The binder covered a patch of strands and loops on the YopX protein domain-containing protein from Weissella ceti, reaching across to a short helix and the tail at the end of the chain. This surface mixed aromatic and aliphatic side chains with charged groups and exposed backbone.

Target sequence: MTKRDIKFRLWDGRRLRPWEEISMFHMYCFDADMTKKNDVWEQYTGTDDKNGIGIYENDILRQDILGRGYYYYVVEWYRGCFFLSRVGFSSRKAMFLEYEEDYNTEFEVIGNIHENKELLEV

Starting antibody Fv: VH: QVQLQQPGAELVKPGASVRLSCKASGYTSGIFLIYWVRQRPGQGLQSIGGIFKIESQPNFNERFKTKATLTVDKSSSIAYLQLNSLTSEDSAVYYCTRTGNTPPEGYTNYWGQGTLVTVSA VL: DIQMTQTTSSLSASLGDRVTISCRASQDIYKDLNWYQQKPDGTVKLLIYYSSSLASGVSSRFSGSGSGTDYSLTIKNLEQEDIATYFCQQDYDQVYTFGGGTKLEIK

A model of the two together, with the target as the first chain:
Amino acid sequence: MTKRDIKFRLWDGRRLRPWEEISMFHMYCFDADMTKKNDVWEQYTGTDDKNGIGIYENDILRQDILGRGYYYYVVEWYRGCFFLSRVGFSSRKAMFLEYEEDYNTEFEVIGNIHENKELLEV
Amino acid sequence: QVQLQQPGAELVKPGASVRLSCKASGYTSGIFLIYWVRQRPGQGLQSIGGIFKIESQPNFNERFKTKATLTVDKSSSIAYLQLNSLTSEDSAVYYCTRTGNTPPEGYTNYWGQGTLVTVSA
Amino acid sequence: DIQMTQTTSSLSASLGDRVTISCRASQDIYKDLNWYQQKPDGTVKLLIYYSSSLASGVSSRFSGSGSGTDYSLTIKNLEQEDIATYFCQQDYDQVYTFGGGTKLEIK
């Protein structure tokens, strides 16, 4: 049994800070910068995309559906699980209950809800 | 508030083409699928197809694969439905919609007011 | 394309009644099924999404259920404002498809 890889990233309203920056700073700092009210903490799902990029809450994933175009998902934490909300559609299904062996290896992280203005604007 | 603005009516001749616009406006944060639906007089809703802003290839209802072309002008946020080789059977109200999961807002449903296309000699 | 069938095209009921409108898909759509109301003036409104989730601002008199190929919309305590045509719509595929509609009349 392998230990779960538990890590986070932080959207501080201006930039997305990786775990390495937060965890080192947290270990050395006593101040409450990490608890500012505009902070958004996002959890690593425990899985990586097809390019080895870690998948986090609020990431935007693209899935290539052969001959049918692309599906787009946002990774959400909901009711104790990670869910994939299919953008433009009604589906919201638990990431690991919809598991096919190759689902995670077929996803590509293309951005997140914070930084990808072209994907997030009308 | 997302708004989808469509022209009210278009009058066209049989055999011609028409390009219908759908301008999305208002502050939102999310990737959008613009989807087109039509309704002929006295009939039900009929799916045409949809397009994501970032994609070059839309997905069409089988019936409309050769009748229609979907495009998006990324700089103006205007989606277009072009209908070719019009016949009287194409006379209908054409709606653009933005529906479905739209993070961070959740599930949303917005409809334009529709464009009445009349094909008449 | 996935075909959606509403076998009942017209339905009459009395105020206060409970009615159920059925919808069947040509294949499993895994609960990716929405319900819309179209009023006589042509206005279209989402009622239910993902088989059973109530859309924002919609009365709890409406409910949805189903799985696999068979889905239903239930309306309880019918009111005059419920005079409308009701459409099911799948969004499992990249291409939405609608049922033919069920027109509800109140006597």

Binder residues carry H: for the heavy chain or L: for the light chain, numbered sequentially along each, and unprefixed residues belong to the target. All structures and outcomes here were computed, and none was tested experimentally.

## Step 1: H:G30L + H:N59F

The short version for H:G30L + H:N59F: likely no change in binding. H:Gly30 in CDR-H1 had only grazed Leu119, Leu120 and Glu121, and leucine merely brushed Leu120. H:Asn59 in CDR-H2 had skimmed Arg68, while phenylalanine found no lasting partner. Neither larger side chain added real packing, and the starting design stayed.

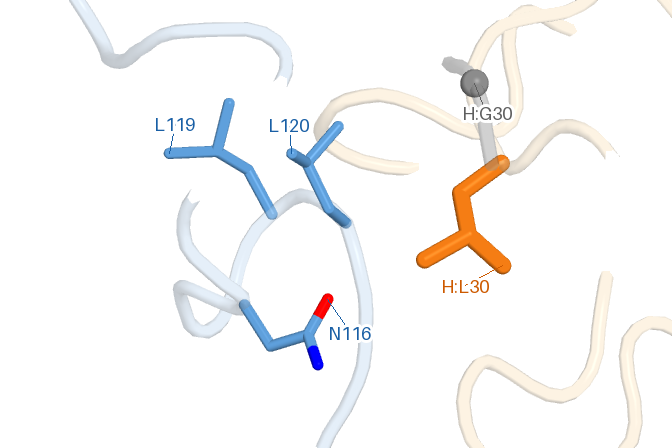
H:G30L near Asn116, Leu119 and Leu120, with the old side chain gray, the new one orange and target residues blue. Here and below, any dashes link polar atoms that lie close in one sampled model; the discussion ignores those that don't recur across predictions.

## Step 2: H:F32L + H:P103D

H:F32L + H:P103D greatly weakened predicted binding, leaving no reliable pose. H:Phe32 had rested against Glu121, and H:Pro103 in CDR-H3 against Val74. Aspartate may have loosened the loop and put a charge beside a nonpolar patch, but the two swaps could not be judged separately.

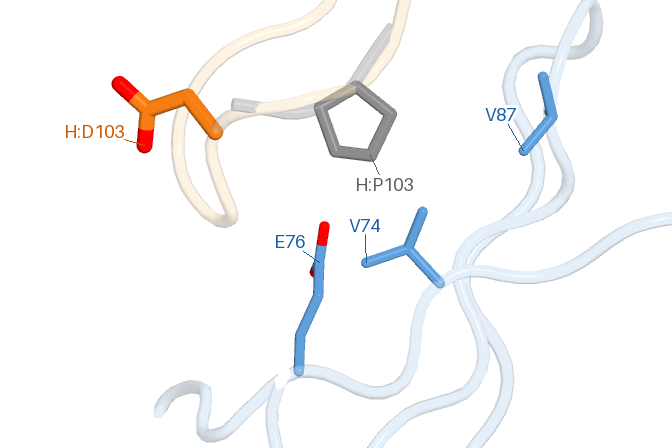
H:P103D with Val74, Glu76 and Val87.

## Step 3: H:F52S

With H:F52S, binding was likely to be much poorer. The ring of H:Phe52 in CDR-H2 had packed against Tyr72 and Val87, and with serine the complex could not be placed with confidence. A small hydroxyl side chain presumably left this hydrophobic patch uncovered.

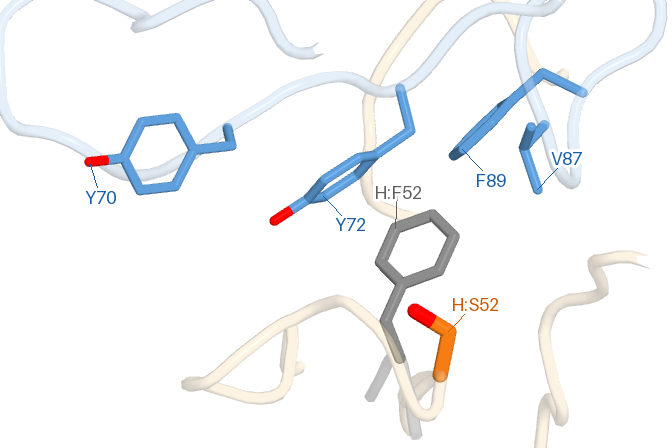
H:F52S with Tyr70, Tyr72, Val87 and Phe89.

## Step 4: L:D91S

L:D91S made predicted binding far weaker. L:Asp91 in CDR-L3 had hydrogen-bonded to both the side chain and backbone of Ser90, packed against Phe89 and Ser90, and bonded to Arg86 through its own backbone. Serine, shorter and uncharged, gave no dependable pose, suggesting that the carboxylate helped anchor this target loop.

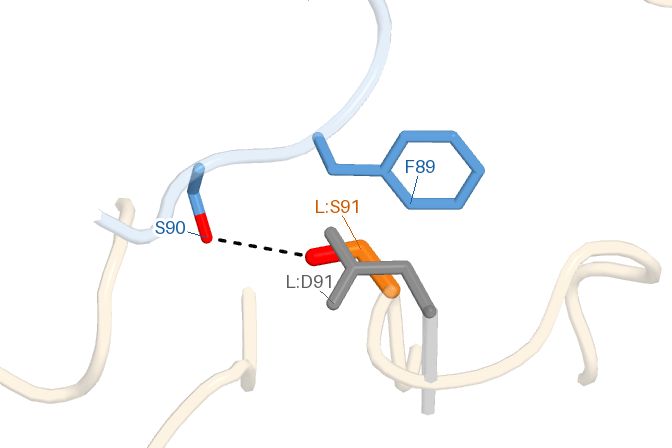
L:D91S beside Phe89 and Ser90.

## Step 5: H:F52N + H:N101G

H:F52N + H:N101G fell far short of the best design so far in predicted binding, and its placement was uncertain. Asparagine replaced the ring that had covered Tyr72 and Val87. Glycine removed the side chain of H:Asn101 in CDR-H3, which had lain against Ser85 and hydrogen-bonded to the backbone of Arg86, Phe89 and Ser91. Either loss could have been enough.

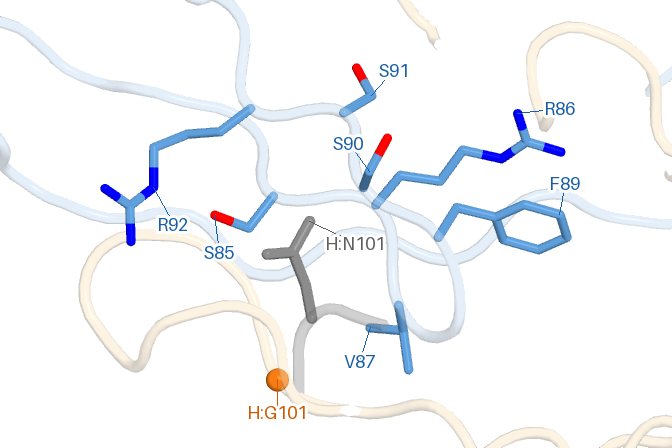
H:N101G, laid onto the earlier design's pose, with the target stretch from Ser85 to Arg92.

## Step 6: L:D91N

Predicted affinity after L:D91N turned out much lower, with no trustworthy pose. Asparagine is close to aspartate in size, but it is neutral and trades an acceptor oxygen for a donor group. Together with the serine result, this suggested that the site at Ser90 needed the carboxylate's charge or its paired acceptors.

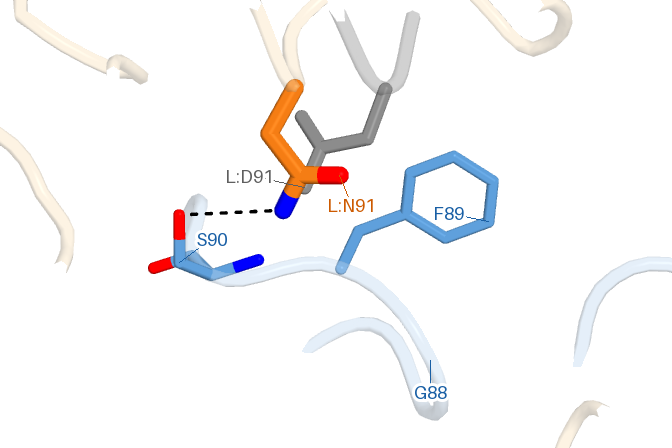
L:D91N with Gly88, Phe89 and Ser90.

## Step 7: H:F52P

The short version for H:F52P: likely worse binding. Proline gave up the packing on Tyr72 and Val87 and only brushed Phe89. H:Leu33 also lost Phe89, and new contacts from H:Lys74 to Val122 and L:Gln94 to Phe89 did not compensate. Proline was probably too compact to reach the patch, and it may have strained the backbone.

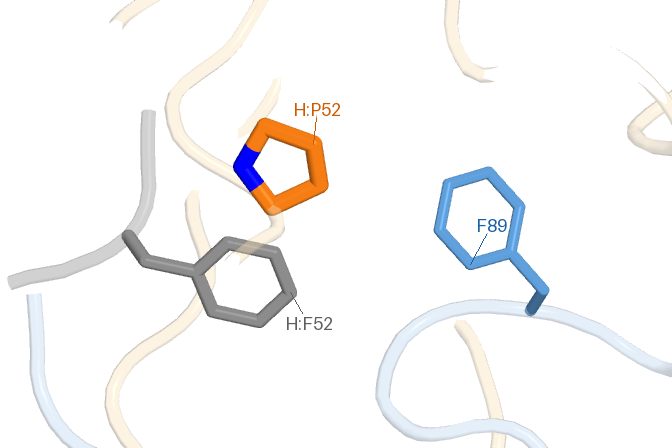
H:F52P near Phe89, with the old binder laid onto the new pose.

## Step 8: H:F52L + L:Y30F

H:F52L + L:Y30F strengthened predicted binding and became the best design so far. Leucine kept the packing on Tyr72 and Val87, so an aromatic ring appeared unnecessary there. In CDR-L1, L:Tyr30 had grazed Lys93, and phenylalanine made no steady contact.

The pose shifted. H:Gly30 gained a backbone-to-backbone hydrogen bond with Glu121, and H:Lys53 bonded to the backbone of Lys117 and Leu120. Meanwhile H:Asn101 lost its bonds to Arg86 and Ser91, and L:Tyr50 left Lys93. A better hold on the target's end may have explained the gain, though neither swap could be credited alone.

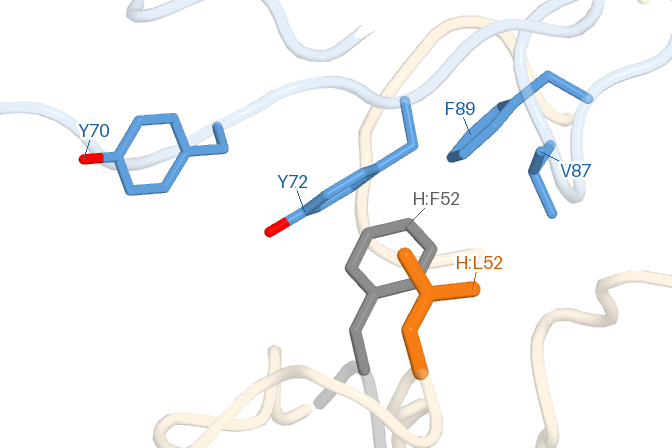
H:F52L with Tyr70, Tyr72, Val87 and Phe89.

## Step 9: H:K53P

With H:K53P, binding was likely to be poorer. H:Lys53 had packed against Glu118 and donated hydrogen bonds to the backbone of Lys117 and Leu120, a good role for an amine at the end of a helix. Proline, which has no donor, kept no stable contact. H:Gly30, H:Phe32 and H:Arg98 also lost contacts with Glu121, suggesting that the lysine had helped position the tail.

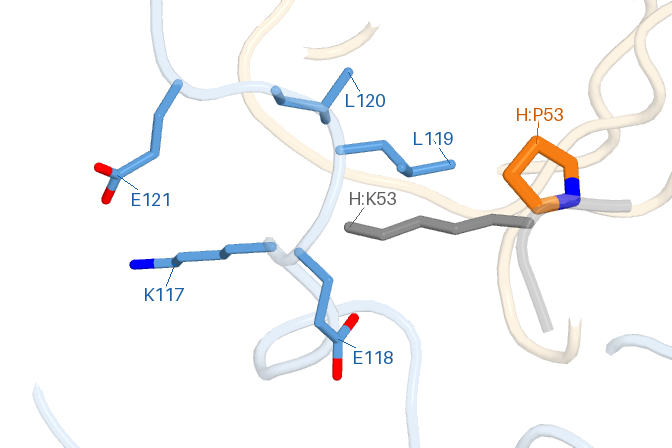
H:K53P with the target stretch from Lys117 to Glu121.

## Step 10: H:R98L + L:D32S

H:R98L + L:D32S made predicted binding weaker. H:Arg98, at the base of CDR-H3, had formed a salt bridge with Glu121, whereas leucine packed against Val122. L:Ser32 only skimmed Ser90 and Ser91, as the aspartate had. H:Lys53 picked up Glu121 and H:Phe32 moved from Glu121 to Val122, but the H:Gly30 bond to Glu121 and the H:Leu52 contact with Val87 disappeared. Losing the charge pair was a plausible cause, although it was not isolated.

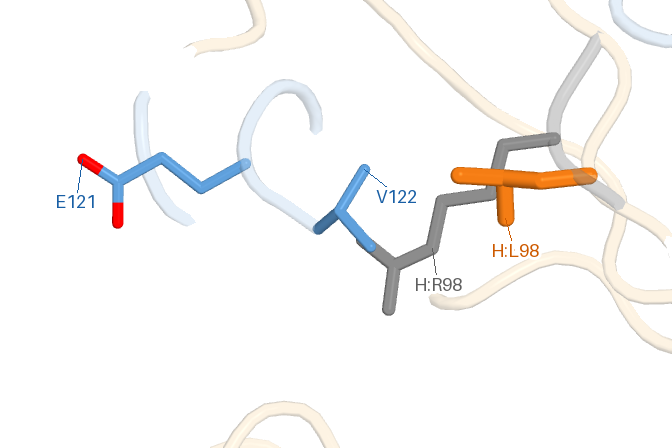
H:R98L with Glu121 and Val122.

## Step 11: H:L33T + H:I54V

H:L33T + H:I54V badly underperformed the best design so far in predicted binding, and no convincing pose emerged. H:Leu33 had covered Val87, Gly88 and Phe89, while H:Ile54 had packed against Tyr72 and Leu119. Both replacements were shorter and threonine was also polar, so the pair probably thinned the hydrophobic core of the interface.

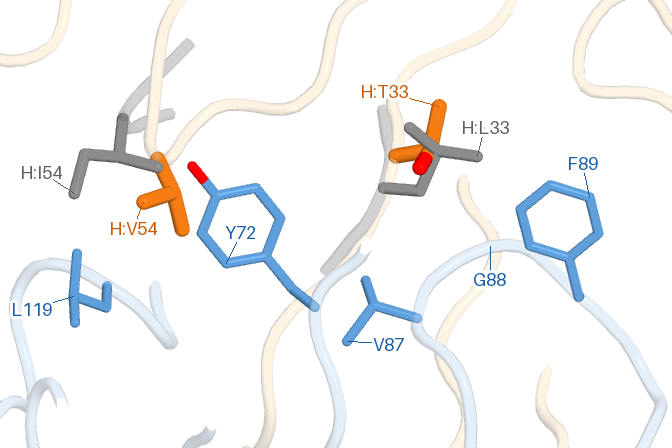
H:L33T + H:I54V with Tyr72, Val87, Gly88, Phe89 and Leu119.

## Step 12: H:T99L + L:D93F

Predicted affinity after H:T99L + L:D93F came out far lower. H:Thr99 had sat against Gly88, which leucine hardly reached. L:Asp93 had grazed Phe89, and phenylalanine just skimmed Tyr71. The binder shifted, gaining packing from H:Leu52 to Phe89 and hydrogen bonds from H:Glu55 to Tyr72 and H:Asn101 to Arg86. However, H:Ile31 left Ile60 and Val87, and H:Gly30 lost its bond to Glu121. These mixed changes did not clearly explain so large a drop.

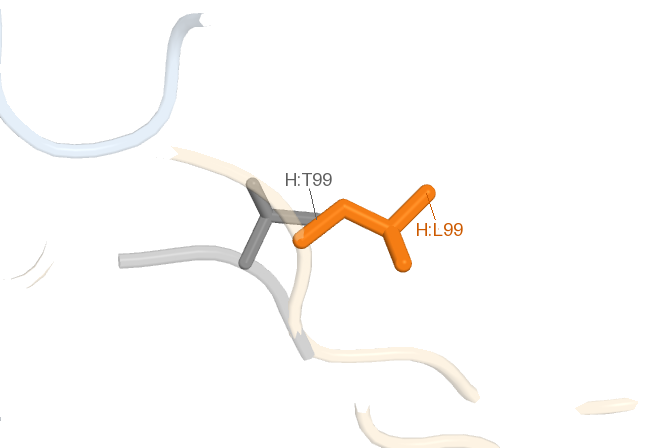
H:T99L, with the old binder laid onto the new pose and no target residue close enough to draw.

## Step 13: L:Q94L + L:Y96H

The short version for L:Q94L + L:Y96H: likely much worse binding, with the pose left unresolved. L:Gln94 had only lightly touched Tyr71, Arg86 and Phe89, but L:Tyr96 had packed against Phe89 and hydrogen-bonded to the Gly88 backbone. The shorter histidine may have been unable to do both jobs, though the leucine could also have contributed.

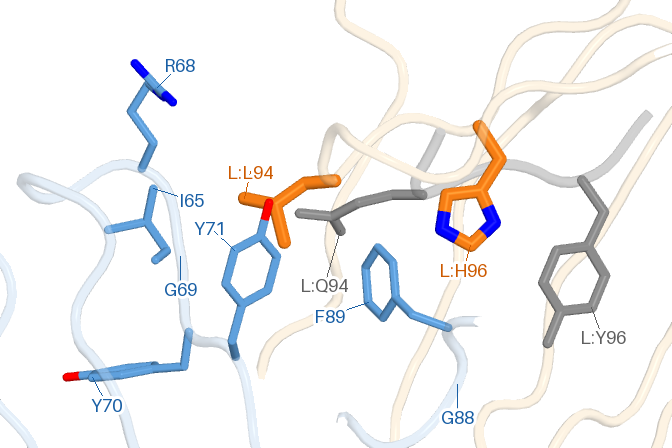
L:Q94L + L:Y96H with nearby target residues including Tyr71, Arg68, Gly88 and Phe89.

## Step 14: H:F32N

H:F32N improved predicted binding and was carried forward as the best design so far. Phenylalanine had simply leaned on Glu121. Asparagine packed against Val87 and Gly88 and hydrogen-bonded to the backbone of both Gly88 and Leu120, so its small amide apparently bridged the target's loop and terminal helix.

In the shifted pose, H:Ile31 left Ile60 and Val87 and formed a backbone-to-backbone bond with Val122. H:Ile34 also reached Val122 and H:Leu52 gained Phe89, while H:Gly30 lost its backbone-to-backbone bond with Glu121.

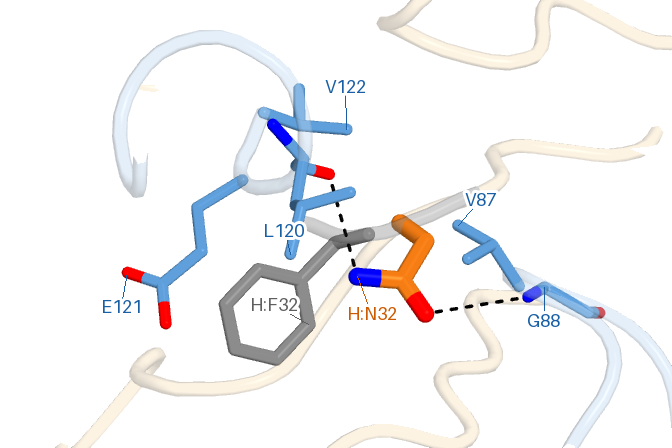
H:F32N with Val87, Gly88, Leu120, Glu121 and Val122.

## Step 15: H:N32Y + L:D93N

With H:N32Y + L:D93N, binding was likely to be far poorer. Tyrosine lost the bonds to Gly88 and Leu120 and only grazed Val87. L:Asp93 had formed a salt bridge with Arg68 in the best design so far, whereas neutral asparagine merely brushed Phe89. The pose moved, returning H:Ile31 to Ile60 and Val87 but separating H:Ile31 and H:Ile34 from Val122, and H:Leu33 from Phe89. Both swaps removed polar links, so either may have mattered.

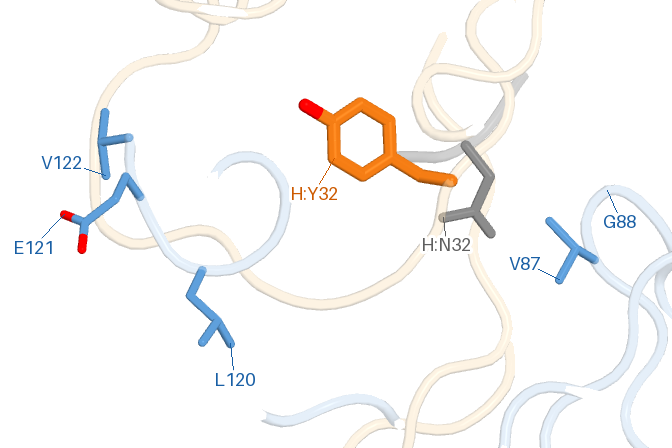
H:N32Y with Val87, Gly88, Leu120, Glu121 and Val122.

## Step 16: L:D91S

L:D91S, now on the design carrying H:Asn32, again made predicted binding far weaker. This time serine kept the hydrogen bonds to Arg86 and Ser90 and lost only the packing on Phe89. That alone hardly explained the size of the drop, but a neutral hydroxyl may have made weaker bonds than the carboxylate.

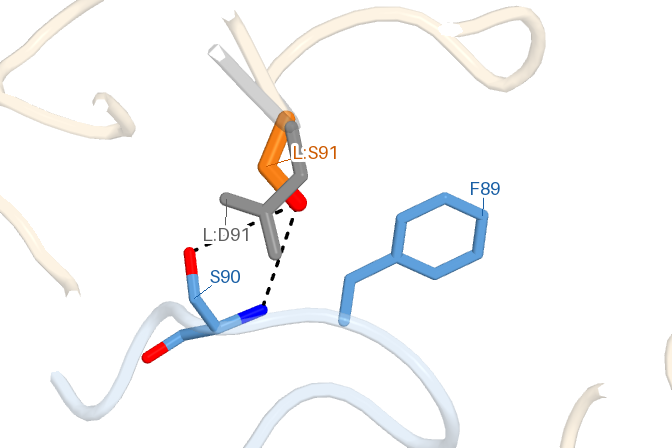
L:D91S beside Phe89 and Ser90.

## What this target wanted

The best design overall came from step 14 and carried H:F32N + H:F52L + L:Y30F. It was predicted to bind far better than the start, with a confidently modelled interface.

Final sequence: VH: QVQLQQPGAELVKPGASVRLSCKASGYTSGINLIYWVRQRPGQGLQSIGGILKIESQPNFNERFKTKATLTVDKSSSIAYLQLNSLTSEDSAVYYCTRTGNTPPEGYTNYWGQGTLVTVSA VL: DIQMTQTTSSLSASLGDRVTISCRASQDIFKDLNWYQQKPDGTVKLLIYYSSSLASGVSSRFSGSGSGTDYSLTIKNLEQEDIATYFCQQDYDQVYTFGGGTKLEIK

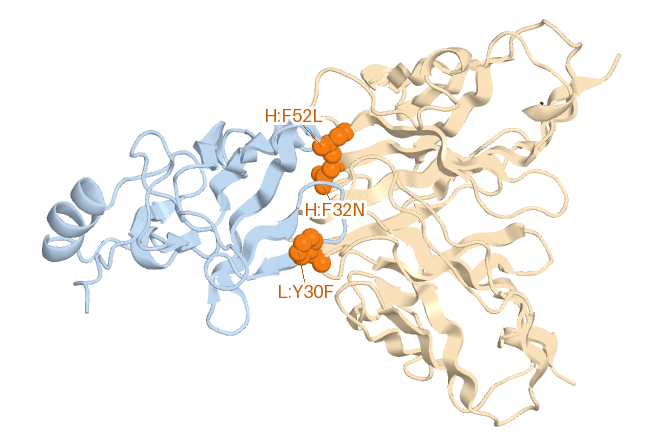
The whole final complex, with the target pale blue, the binder pale orange and the side chains that differ from the start as orange spheres.

The predictions favored sizeable hydrophobic side chains over Tyr72, Val87, Phe89 and Leu119. Leucine or phenylalanine served at H:52, while serine and proline fared poorly. H:Leu33 and H:Ile54 completed this core, and shrinking them together was costly.

Around that core, the predictions favored precise polar partners: aspartate at L:91 for Ser90, asparagine at H:32 for the Gly88 and Leu120 backbone, and lysine at H:53 for the end of the helix. H:Asn101 along the target loop, L:Tyr96 on Phe89, L:Asp93 opposite Arg68, H:Pro103 on Val74 and H:Arg98 also looked worth keeping, though they were only changed in pairs.

The swaps to avoid were neutral replacements at L:91, proline at H:52 or H:53, and probably a return to an aromatic ring at H:32. Adding hydrophobic bulk at lightly touching positions brought no predicted gain in the pairs tried.